# Changing a Three-Helix Minibinder on a TOG Domain

This site poses a mixed chemical problem. Its helices present greasy side chains such as Phe17, Leu34, Pro37, Leu38 and Val45, but charged and polar groups, including Arg26, Lys31, Glu40 and Thr48, sit among them. A binder has to cover the grease closely while giving the charges suitable partners.

The target is a TOG domain-containing protein from Ascaridoidea, a group of parasitic roundworms; TOG domains are best known for binding tubulin. The binder is a 65-residue minibinder. Every structure and every outcome described here is the output of a prediction model, not a laboratory measurement.

Target sequence: SCTRQCWKQHEKIVHEFQYISVIFERFKEKKPTLRDPLIECIDAVAATVNLDTLLDDFTASMDKPNPNIKLQACNFVYRVMKNYSQNCAPKKVIKGVAPLLIKFTSDSDAEVRDAACSALGSMMRLTGEKVMNTFIGNLQEDKVKMKKV

Starting design: DDKEIQALIAIVRAQAKIAKAEGSNPEAYRELLKSHKKMKKYYRKGNYKKVRKIFKKALKYIKSL

The predicted pose of the binder on its target:
Amino acid sequence: SCTRQCWKQHEKIVHEFQYISVIFERFKEKKPTLRDPLIECIDAVAATVNLDTLLDDFTASMDKPNPNIKLQACNFVYRVMKNYSQNCAPKKVIKGVAPLLIKFTSDSDAEVRDAACSALGSMMRLTGEKVMNTFIGNLQEDKVKMKKV
Amino acid sequence: DDKEIQALIAIVRAQAKIAKAEGSNPEAYRELLKSHKKMKKYYRKGNYKKVRKIFKKALKYIKSL
Repeated sequence: SCTRQCWKQHEKIVHEFQYISVIFERFKEKKPTLRDPLIECIDAVAATVNLDTLLDDFTASMDKPNPNIKLQACNFVYRVMKNYSQNCAPKKVIKGVAPLLIKFTSDSDAEVRDAACSALGSMMRLTGEKVMNTFIGNLQEDKVKMKKV
Repeated sequence: DDKEIQALIAIVRAQAKIAKAEGSNPEAYRELLKSHKKMKKYYRKGNYKKVRKIFKKALKYIKSL
């Protein structure tokens, strides 16, 4: 049908722009003139597609050991989640990234820890404290660091 | 959709900035700049079909980065 054919074309276009992992790899480079253009690029890519379609590539990028990649991934989650209302929360994305963000609250890098807490807080605004606590586990000693938007 | 078209223009702009910062592919930088200027021109004219067409051509240079 027409909808099935349009769906296939949409996947092809999204696939061509789902090189978000390539962009995130570039954050491990410490060239300051690249940082802002890279941020601009990932935000623009995210605006063209449904985040559910990017989830696998994005979580693979988050799971990299480099602290600059982790930091920028957390900041990206924060920026993206601010754009949703509570009745439009991207629950699949939130469920997929929450375990990694929880892991990052204990990261060796202080900026990564802070950014992970902020990103979790932005997701808690969308899901509510009760639902988010099922993903957070034993983070009650860090509740003060979880920023709400 | 107006937001989709603005996002396509933003992608080309950002990729041009990345190409400039790297400096290793001056042809891609020049072509992305040309594409960005043309996309803004047709966006102002309301010709979204042409903006998408220019974006598809720019993809060649984006992939070369």

In the starting model, the binder's helix 1 makes most of the contacts, and Phe55 and Leu59 on helix 3 reach the target's Phe17. Each trial below alters the working design, which is the best-ranked version so far.

## Ala7 to Leu

Binder Ala7, on helix 1, packs against the target's Ala47 and Thr48. What follows if this small side chain becomes the larger, greasier Leu?

The variant ranks far worse, and the working design stands. The model no longer places the binder with confidence, so no new contacts can be read. Leu's added bulk may be too much for a spot that Ala fills.

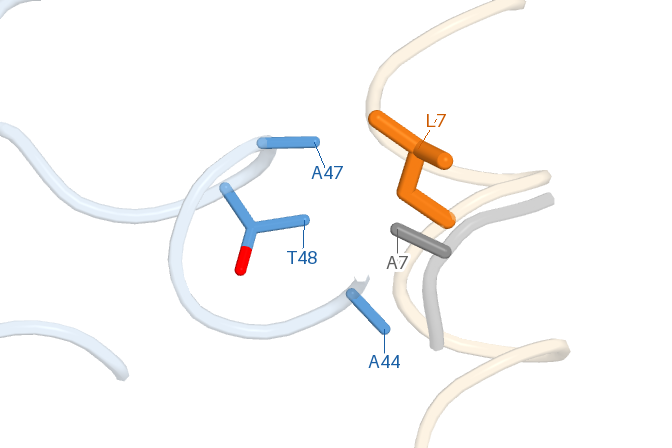
Ala7 (gray) to Leu (orange) on the binder, with the target's Ala44, Ala47 and Thr48 in blue. Each close-up shows one of several predicted models, with close polar atoms joined by dashes; the text follows the consensus of the predictions, so the two can differ.

## Ile18 to Lys and Glu22 to Trp

Further along helix 1, binder Ile18 packs on the target's Pro37 and Leu38, while Glu22 forms a salt bridge with the target's Arg26. Can Lys at 18 and Trp at 22 replace them?

By the score, the pair is far inferior, and neither change is kept. The placement is again unreliable. Together they put a charge where grease was and remove a negative partner for Arg26; the trial cannot divide the blame.

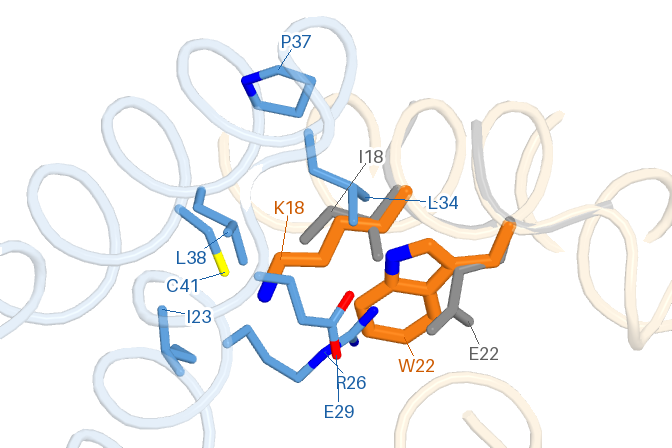
Ile18 to Lys and Glu22 to Trp, laid onto the earlier design's pose, with the target's Ile23, Arg26, Glu29, Leu34, Pro37, Leu38 and Cys41.

## Arg13 to His and Glu22 to Lys

Two salt bridges are at stake: binder Arg13 with the target's Glu40, and binder Glu22 with the target's Arg26. How does the design fare with His at 13 and Lys at 22?

It underperforms in silico by a wide margin, so both original residues stay. No dependable pose emerges. Lys22 would bring positive charge towards Arg26, a likely source of repulsion, though the share due to His13 is unknown.

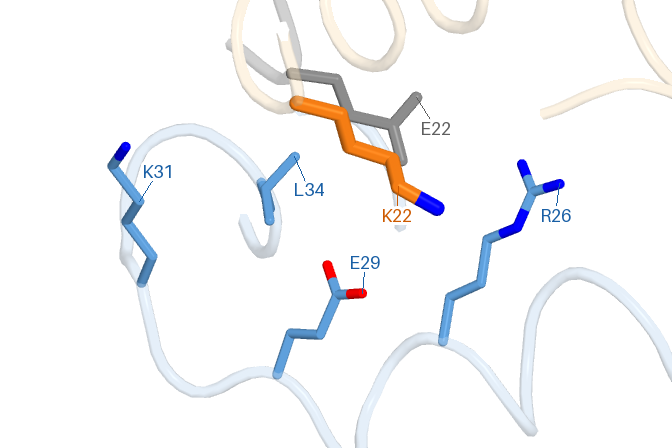
Glu22 to Lys on the binder, with the target's Arg26, Glu29, Lys31 and Leu34.

## Ala14 to Val

Binder Ala14 sits mid-helix against the target's Glu40 and Cys41. Is there room for the two extra methyl groups of Val?

This variant ranks far worse, leaving Ala14 in place. The model does not commit to a binding arrangement, so the contacts offer no direct explanation. Crowding by the branched side chain is one plausible cause.

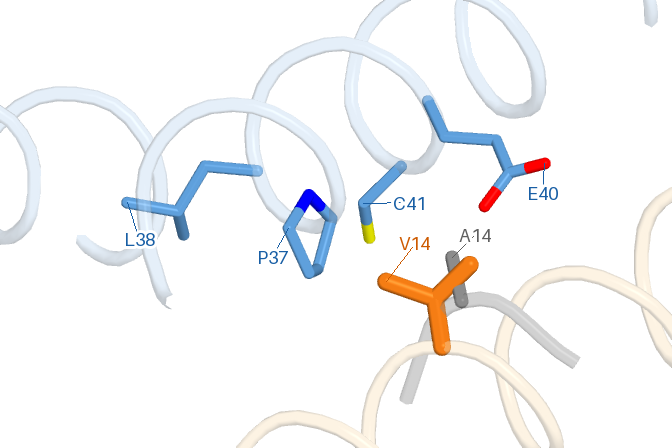
Ala14 to Val on the binder, with the target's Pro37, Leu38, Glu40 and Cys41.

## Ile18 to Thr

Here Ile18, which packs on the target's Pro37 and Leu38, changes alone. Thr is also branched, but smaller and partly polar. Is that enough to hold the position?

In silico, Thr18 underperforms badly, and Ile18 remains. The predicted pose loses its certainty. A hydroxyl is probably a poor substitute for greasy surface beside Pro37 and Leu38.

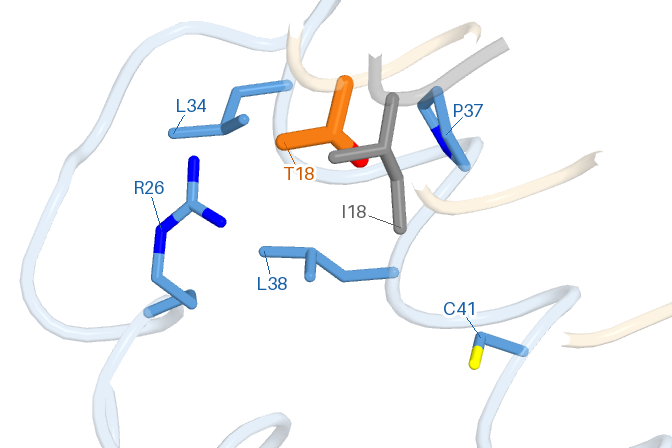
Ile18 to Thr on the binder, with the target's Arg26, Leu34, Pro37, Leu38 and Cys41.

## Ile18 to Met

Met keeps position 18 greasy but replaces Ile's compact, branched shape with a longer, more flexible chain. Does it serve equally well against the target's Pro37 and Leu38?

Met18 is far inferior by the score, and the working design is unchanged. Once more there is no trustworthy pose to inspect. Greasiness alone seems insufficient here; the shape of the side chain may matter too.

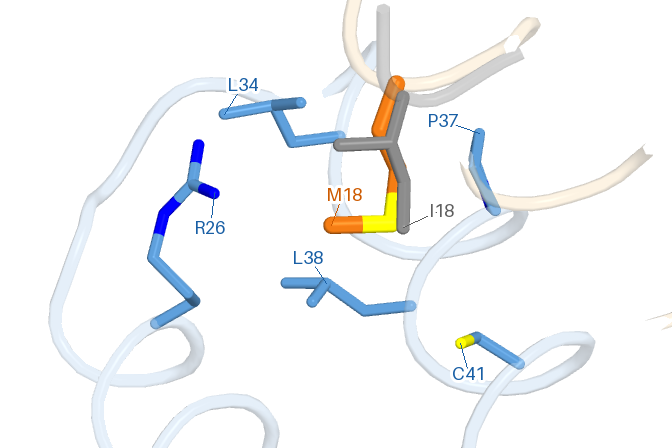
Ile18 to Met on the binder, with the target's Arg26, Leu34, Pro37, Leu38 and Cys41.

## Ala14 to Leu and Ile18 to Val

Now two neighbouring contacts shift together: Ala14, against the target's Glu40 and Cys41, grows to Leu, while Ile18, against Pro37 and Leu38, shrinks to Val. Might one offset the other?

The pair ranks worse, so neither change is carried forward. Leu14 and Val18 keep their predecessors' contacts, and binder Leu8 gains His10, but Arg13 loses its salt bridge with the target's Glu40 and Ala21 leaves Thr33 and Leu34. Those losses around the two sites may explain the result, without showing which change causes them.

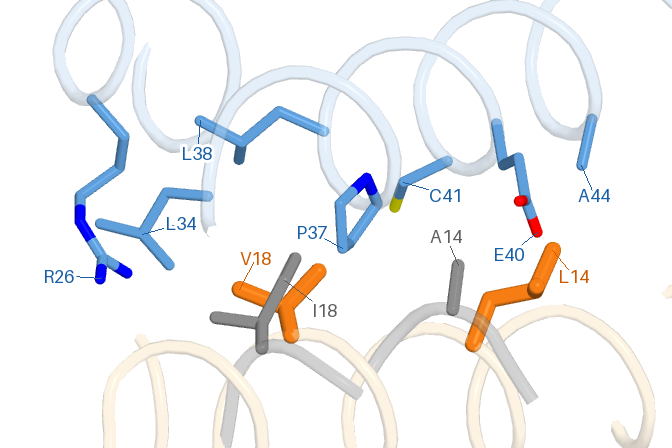
Ala14 to Leu and Ile18 to Val on the binder, with the target's Arg26, Leu34, Pro37, Leu38, Glu40, Cys41 and Ala44.

## Glu4 to Phe

Near the start of helix 1, binder Glu4 has no steady contact with the target. What does an aromatic ring do there instead of a negative charge?

The variant ranks better and becomes the working design, now carrying Phe4. The ring packs on the target's His10, Val14 and Thr48, although binder Phe55 lets go of Phe17. A likely reason is that a large, greasy ring covers surface that Glu4 left unused.

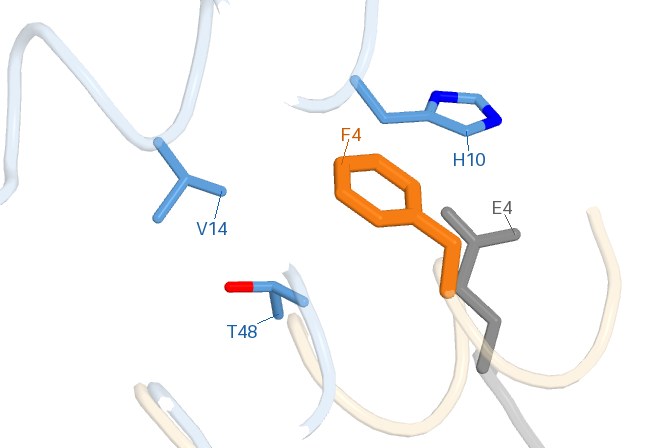
Glu4 to Phe on the binder, with the target's His10, Val14 and Thr48.

## Phe4 to Tyr

Phe4 now packs on the target's His10, Val14 and Thr48. Does adding a hydroxyl to the ring alter its value?

Tyr4 ranks about level with Phe4, so Phe4 stays. The new residue still packs on His10 and Thr48 but no longer on Val14. The shared aromatic ring probably accounts for most of the similarity.

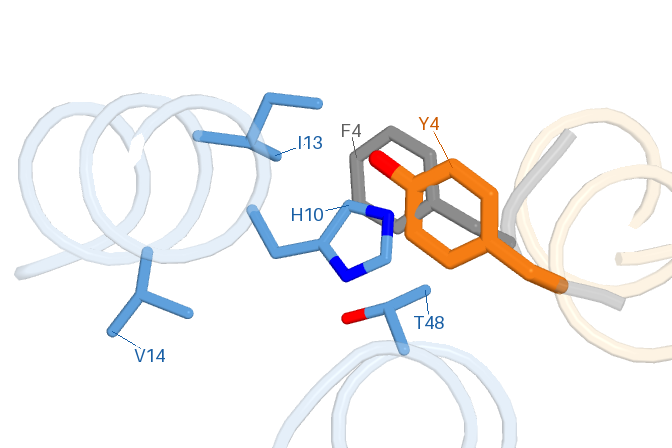
Phe4 to Tyr on the binder, with the target's His10, Ile13, Val14 and Thr48.

## Phe55 to Tyr

The same chemical step can be taken on helix 3, where binder Phe55 packs on the target's Ile13. Does a hydroxyl matter at this position?

Tyr55 outperforms Phe55 in silico and joins Phe4 in the working design. Yet the modelled contacts look thinner: Tyr55 only grazes the target's Tyr19, and binder Leu59 no longer packs on Phe17. The contacts do not explain the gain.

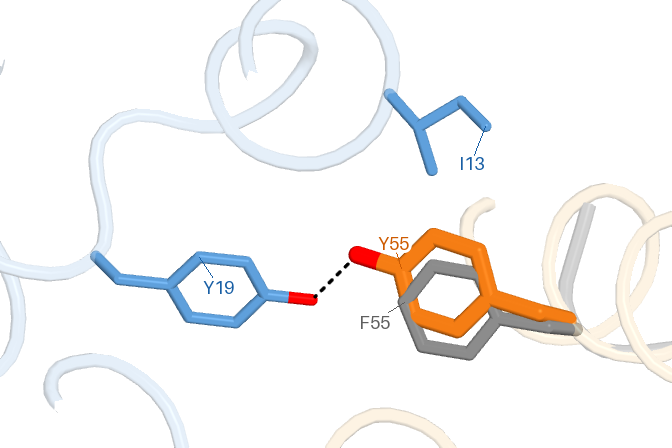
Phe55 to Tyr on the binder, with the target's Ile13 and Tyr19.

## Asp1 to Trp

Binder Asp1 lies in the loop before helix 1 and has no steady contact with the target. Could a large aromatic residue make use of this end?

Trp1 ranks far worse, and Asp1 is retained. The ring does pack on the target's Gln9 and His10, while binder Lys63 gives up its packing on Phe17. That single loss hardly accounts for so large a drop, so the cause remains unclear; new contact does not guarantee a better prediction.

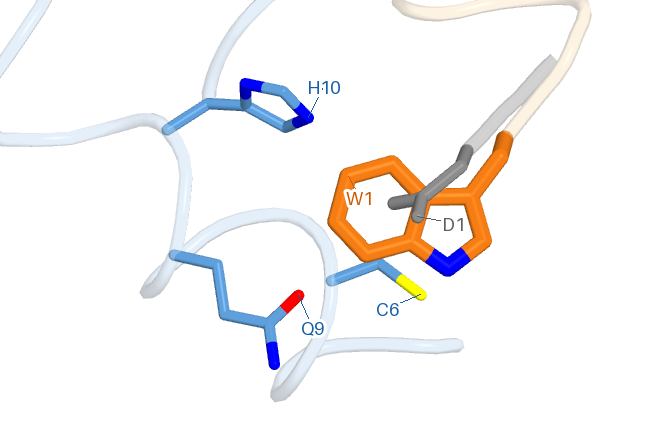
Asp1 to Trp on the binder, with the target's Cys6, Gln9 and His10.

## Ile11 to Tyr

In the middle of helix 1, binder Ile11 packs on the target's Ala44 and Val45. Can this place take a broad ring with a hydroxyl?

By the score, Tyr11 is far inferior, and Ile11 stays. Tyr11 keeps Val45 but exchanges Ala44 for Cys41, and binder Lys63 again loses Phe17. The ring is probably too bulky for a position that the smaller Ile fits.

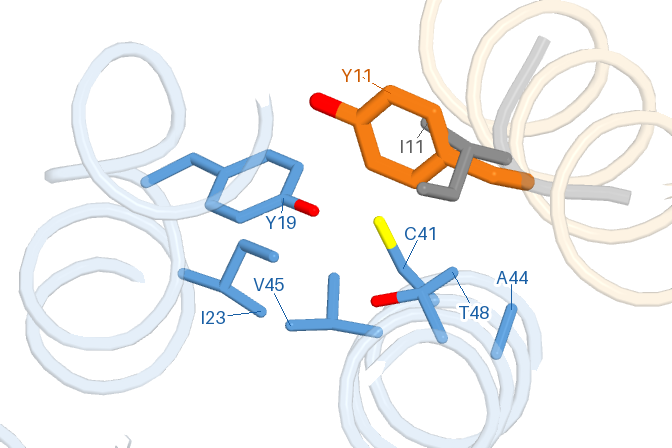
Ile11 to Tyr on the binder, with the target's Tyr19, Ile23, Cys41, Ala44, Val45 and Thr48.

## Phe4 to Ile

In the current model, binder Phe4 packs on the target's His10 and Thr48. If greasiness is all that counts, Ile should do as well. Does it?

Ile4 ranks worse, so Phe4 is kept. The new side chain packs on the target's Trp7 instead of His10 and Thr48, even as binder Gln15 gains a hydrogen bond to Tyr19. Ile lacks the broad aromatic face that Phe and Tyr share, which may be why it falls behind.

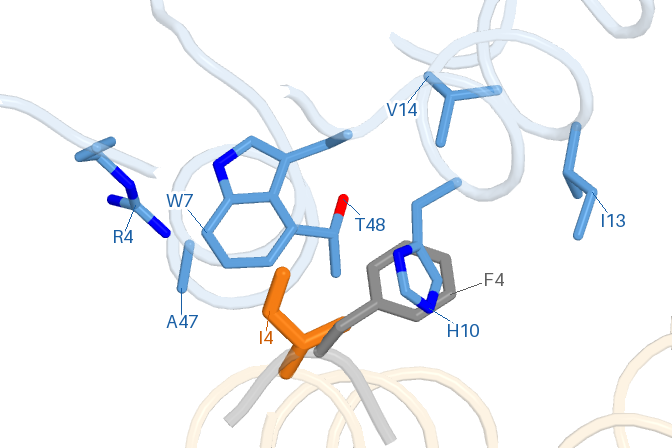
Phe4 to Ile on the binder, with the target's Arg4, Trp7, His10, Ile13, Val14, Ala47 and Thr48.

## Ala7 to Asn and Arg52 to Lys

Position 7 returns, this time with a modest polar side chain: Ala7, packed on the target's Ala47, becomes Asn. On helix 3, Arg52, which has no steady contact, becomes Lys. What do they do together?

The double variant is superior by the score, and both changes enter the working design. Asn7 packs on Ala47 and Thr48, Lys52 packs on Trp7, and the backbone of binder Leu65 gains a hydrogen bond to Arg26. Binder Glu22 also moves clear of the like-charged Glu29 of the target. The added contacts may help, but the credit cannot be split between the two changes.

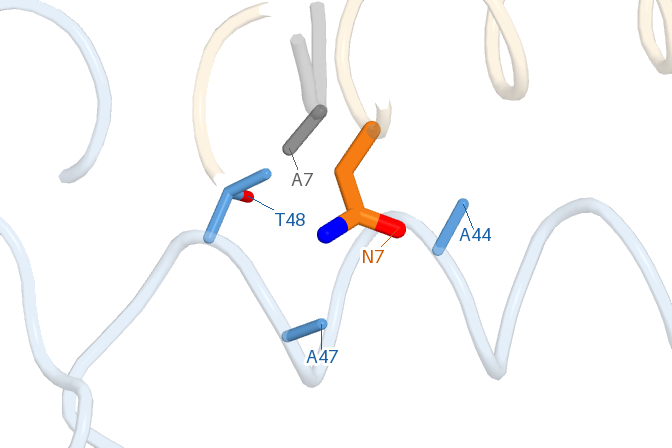
Ala7 to Asn on the binder, with the target's Ala44, Ala47 and Thr48.

## Leu8 to Asn

One residue along, binder Leu8 lies at the edge of the interface, just brushing the target's Trp7, His10 and Thr48. Does Asn suit this place as well?

Asn8 underperforms in silico, and Leu8 remains. It keeps only marginal contact with His10 and Thr48, and binder Lys56 loses its hydrogen bond to Gln9. Replacing a greasy side chain with a polar one probably weakens the cover over this edge.

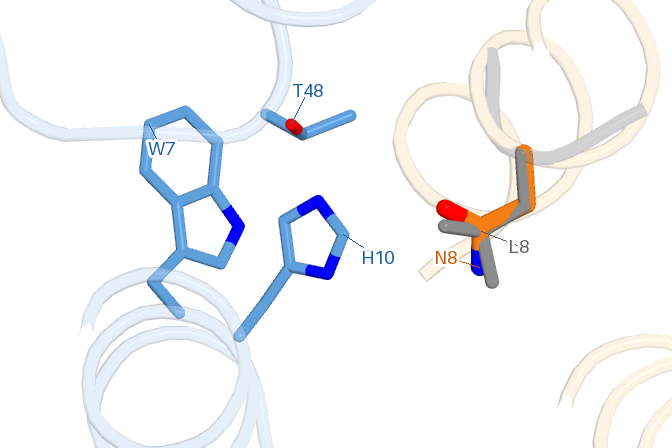
Leu8 to Asn on the binder, with the target's Trp7, His10 and Thr48.

## Lys63 to Arg

Near the end of helix 3, the chain of binder Lys63 packs on the target's Phe17. Does it matter which long, positively charged residue does this job?

The two rank about the same, so Lys63 stays. Arg63 packs on Phe17 as well. Similar length and equal charge offer a simple explanation.

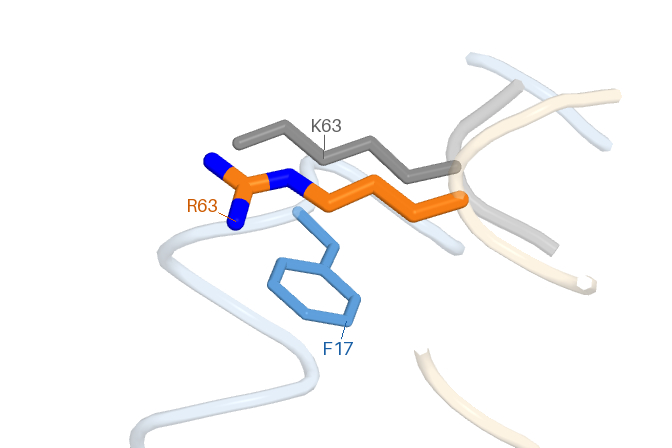
Lys63 to Arg on the binder, with the target's Phe17.

## Ile62 to Val

Next door, binder Ile62 packs on the target's Tyr19. What is the cost of trimming one carbon?

No clear difference appears in the ranking, and Ile62 is kept. Val62 still packs on Tyr19. Both side chains are branched and greasy, which probably makes them interchangeable here.

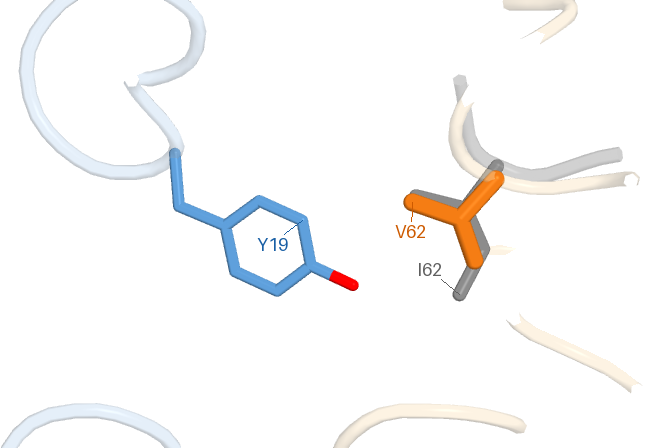
Ile62 to Val on the binder, with the target's Tyr19.

## Phe4 to Glu and Ala21 to Leu

Binder Phe4 now packs on the target's Trp7, His10 and Thr48. Ala21 packs on Thr33 and Leu34, and its backbone hydrogen-bonds to Lys31. What if position 4 returns to Glu while position 21 grows to Leu?

This combination ranks far worse, and neither change is adopted. The Glu4 side chain hydrogen-bonds to the backbone of Trp7, but the ring's packing is gone. Leu21 only skims Thr33, Leu34 and Pro37, without the hydrogen bond to Lys31. Lost packing at both sites probably contributes, in unknown proportions.

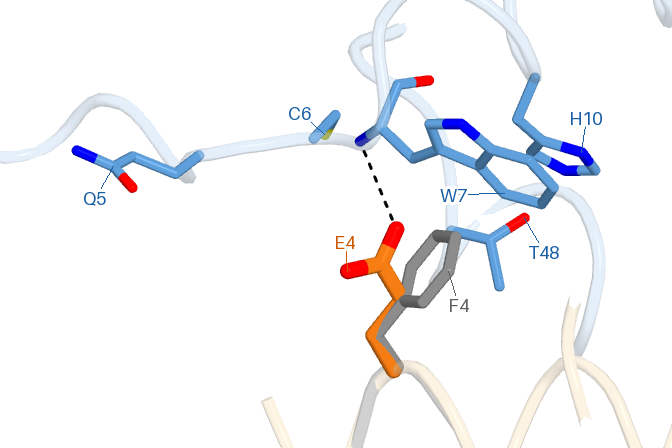
Phe4 to Glu on the binder, with the target's Gln5, Cys6, Trp7, His10 and Thr48.

## Ile18 to Leu

Binder Ile18 now packs on the target's Leu34, Pro37 and Leu38. Leu has the same number of carbons, branched at a different point. Is that difference noticeable?

Leu18 ranks worse, so Ile18 holds its place. It keeps Pro37 and Leu38 but loses Leu34, which binder Ala21 and Glu22 also release. With size and greasiness so closely matched, the shape of the side chain is the likely difference.

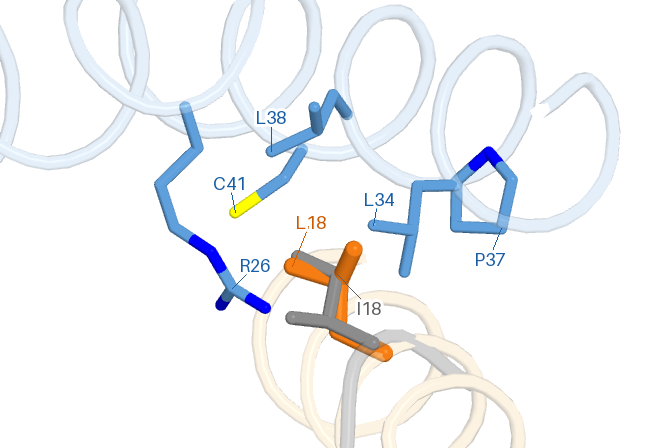
Ile18 to Leu on the binder, with the target's Arg26, Leu34, Pro37, Leu38 and Cys41.

## The resulting design

The best-ranked design carries four changes from the start: Glu4 to Phe, Ala7 to Asn, Arg52 to Lys and Phe55 to Tyr. It ranks far better than the starting design, and its interface is predicted with confidence.

Final design: DDKFIQNLIAIVRAQAKIAKAEGSNPEAYRELLKSHKKMKKYYRKGNYKKVKKIYKKALKYIKSL

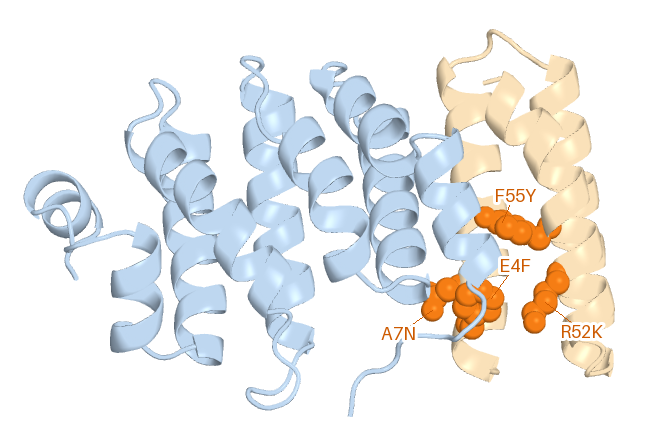
The whole final complex, with the target in pale blue, the binder in pale orange, and the side chains that differ from the start as orange spheres.

## What this target wants from a binder

The predictions favor a closely fitted helix 1. Position 18 should be Ile, to cover Leu34, Pro37 and Leu38: Thr, Met and Leu all rank lower on their own. Ile also suits position 11, beside Ala44 and Val45, where Tyr does poorly.

Position 4 favors an aromatic ring near His10 and Thr48, with Phe and Tyr nearly equal and Ile behind. Leu is preferred to Asn at position 8. Position 7 favors a modest side chain: Leu fares badly, while Asn does well, though only in company with Lys52. Ala is the safer choice at 14, since Val fails there alone; Leu at 14 and at 21 was seen only alongside other changes.

Charge appears to need matching. Arg13 and Lys17 face the target's Glu40, and Glu22 faces Arg26. Keeping these pairs is sensible, but 13 and 22 were altered only in combinations, and 17 not at all.

Helix 3 is more forgiving at its end: Ile or Val at 62 against Tyr19, and Lys or Arg at 63 against Phe17. Tyr is favored over Phe at 55, for reasons the contacts leave open. What to avoid is bulk where helix 1 sits close, polar or charged groups in place of greasy contacts, and the assumption that an extra contact, like that of Trp1, must improve the prediction.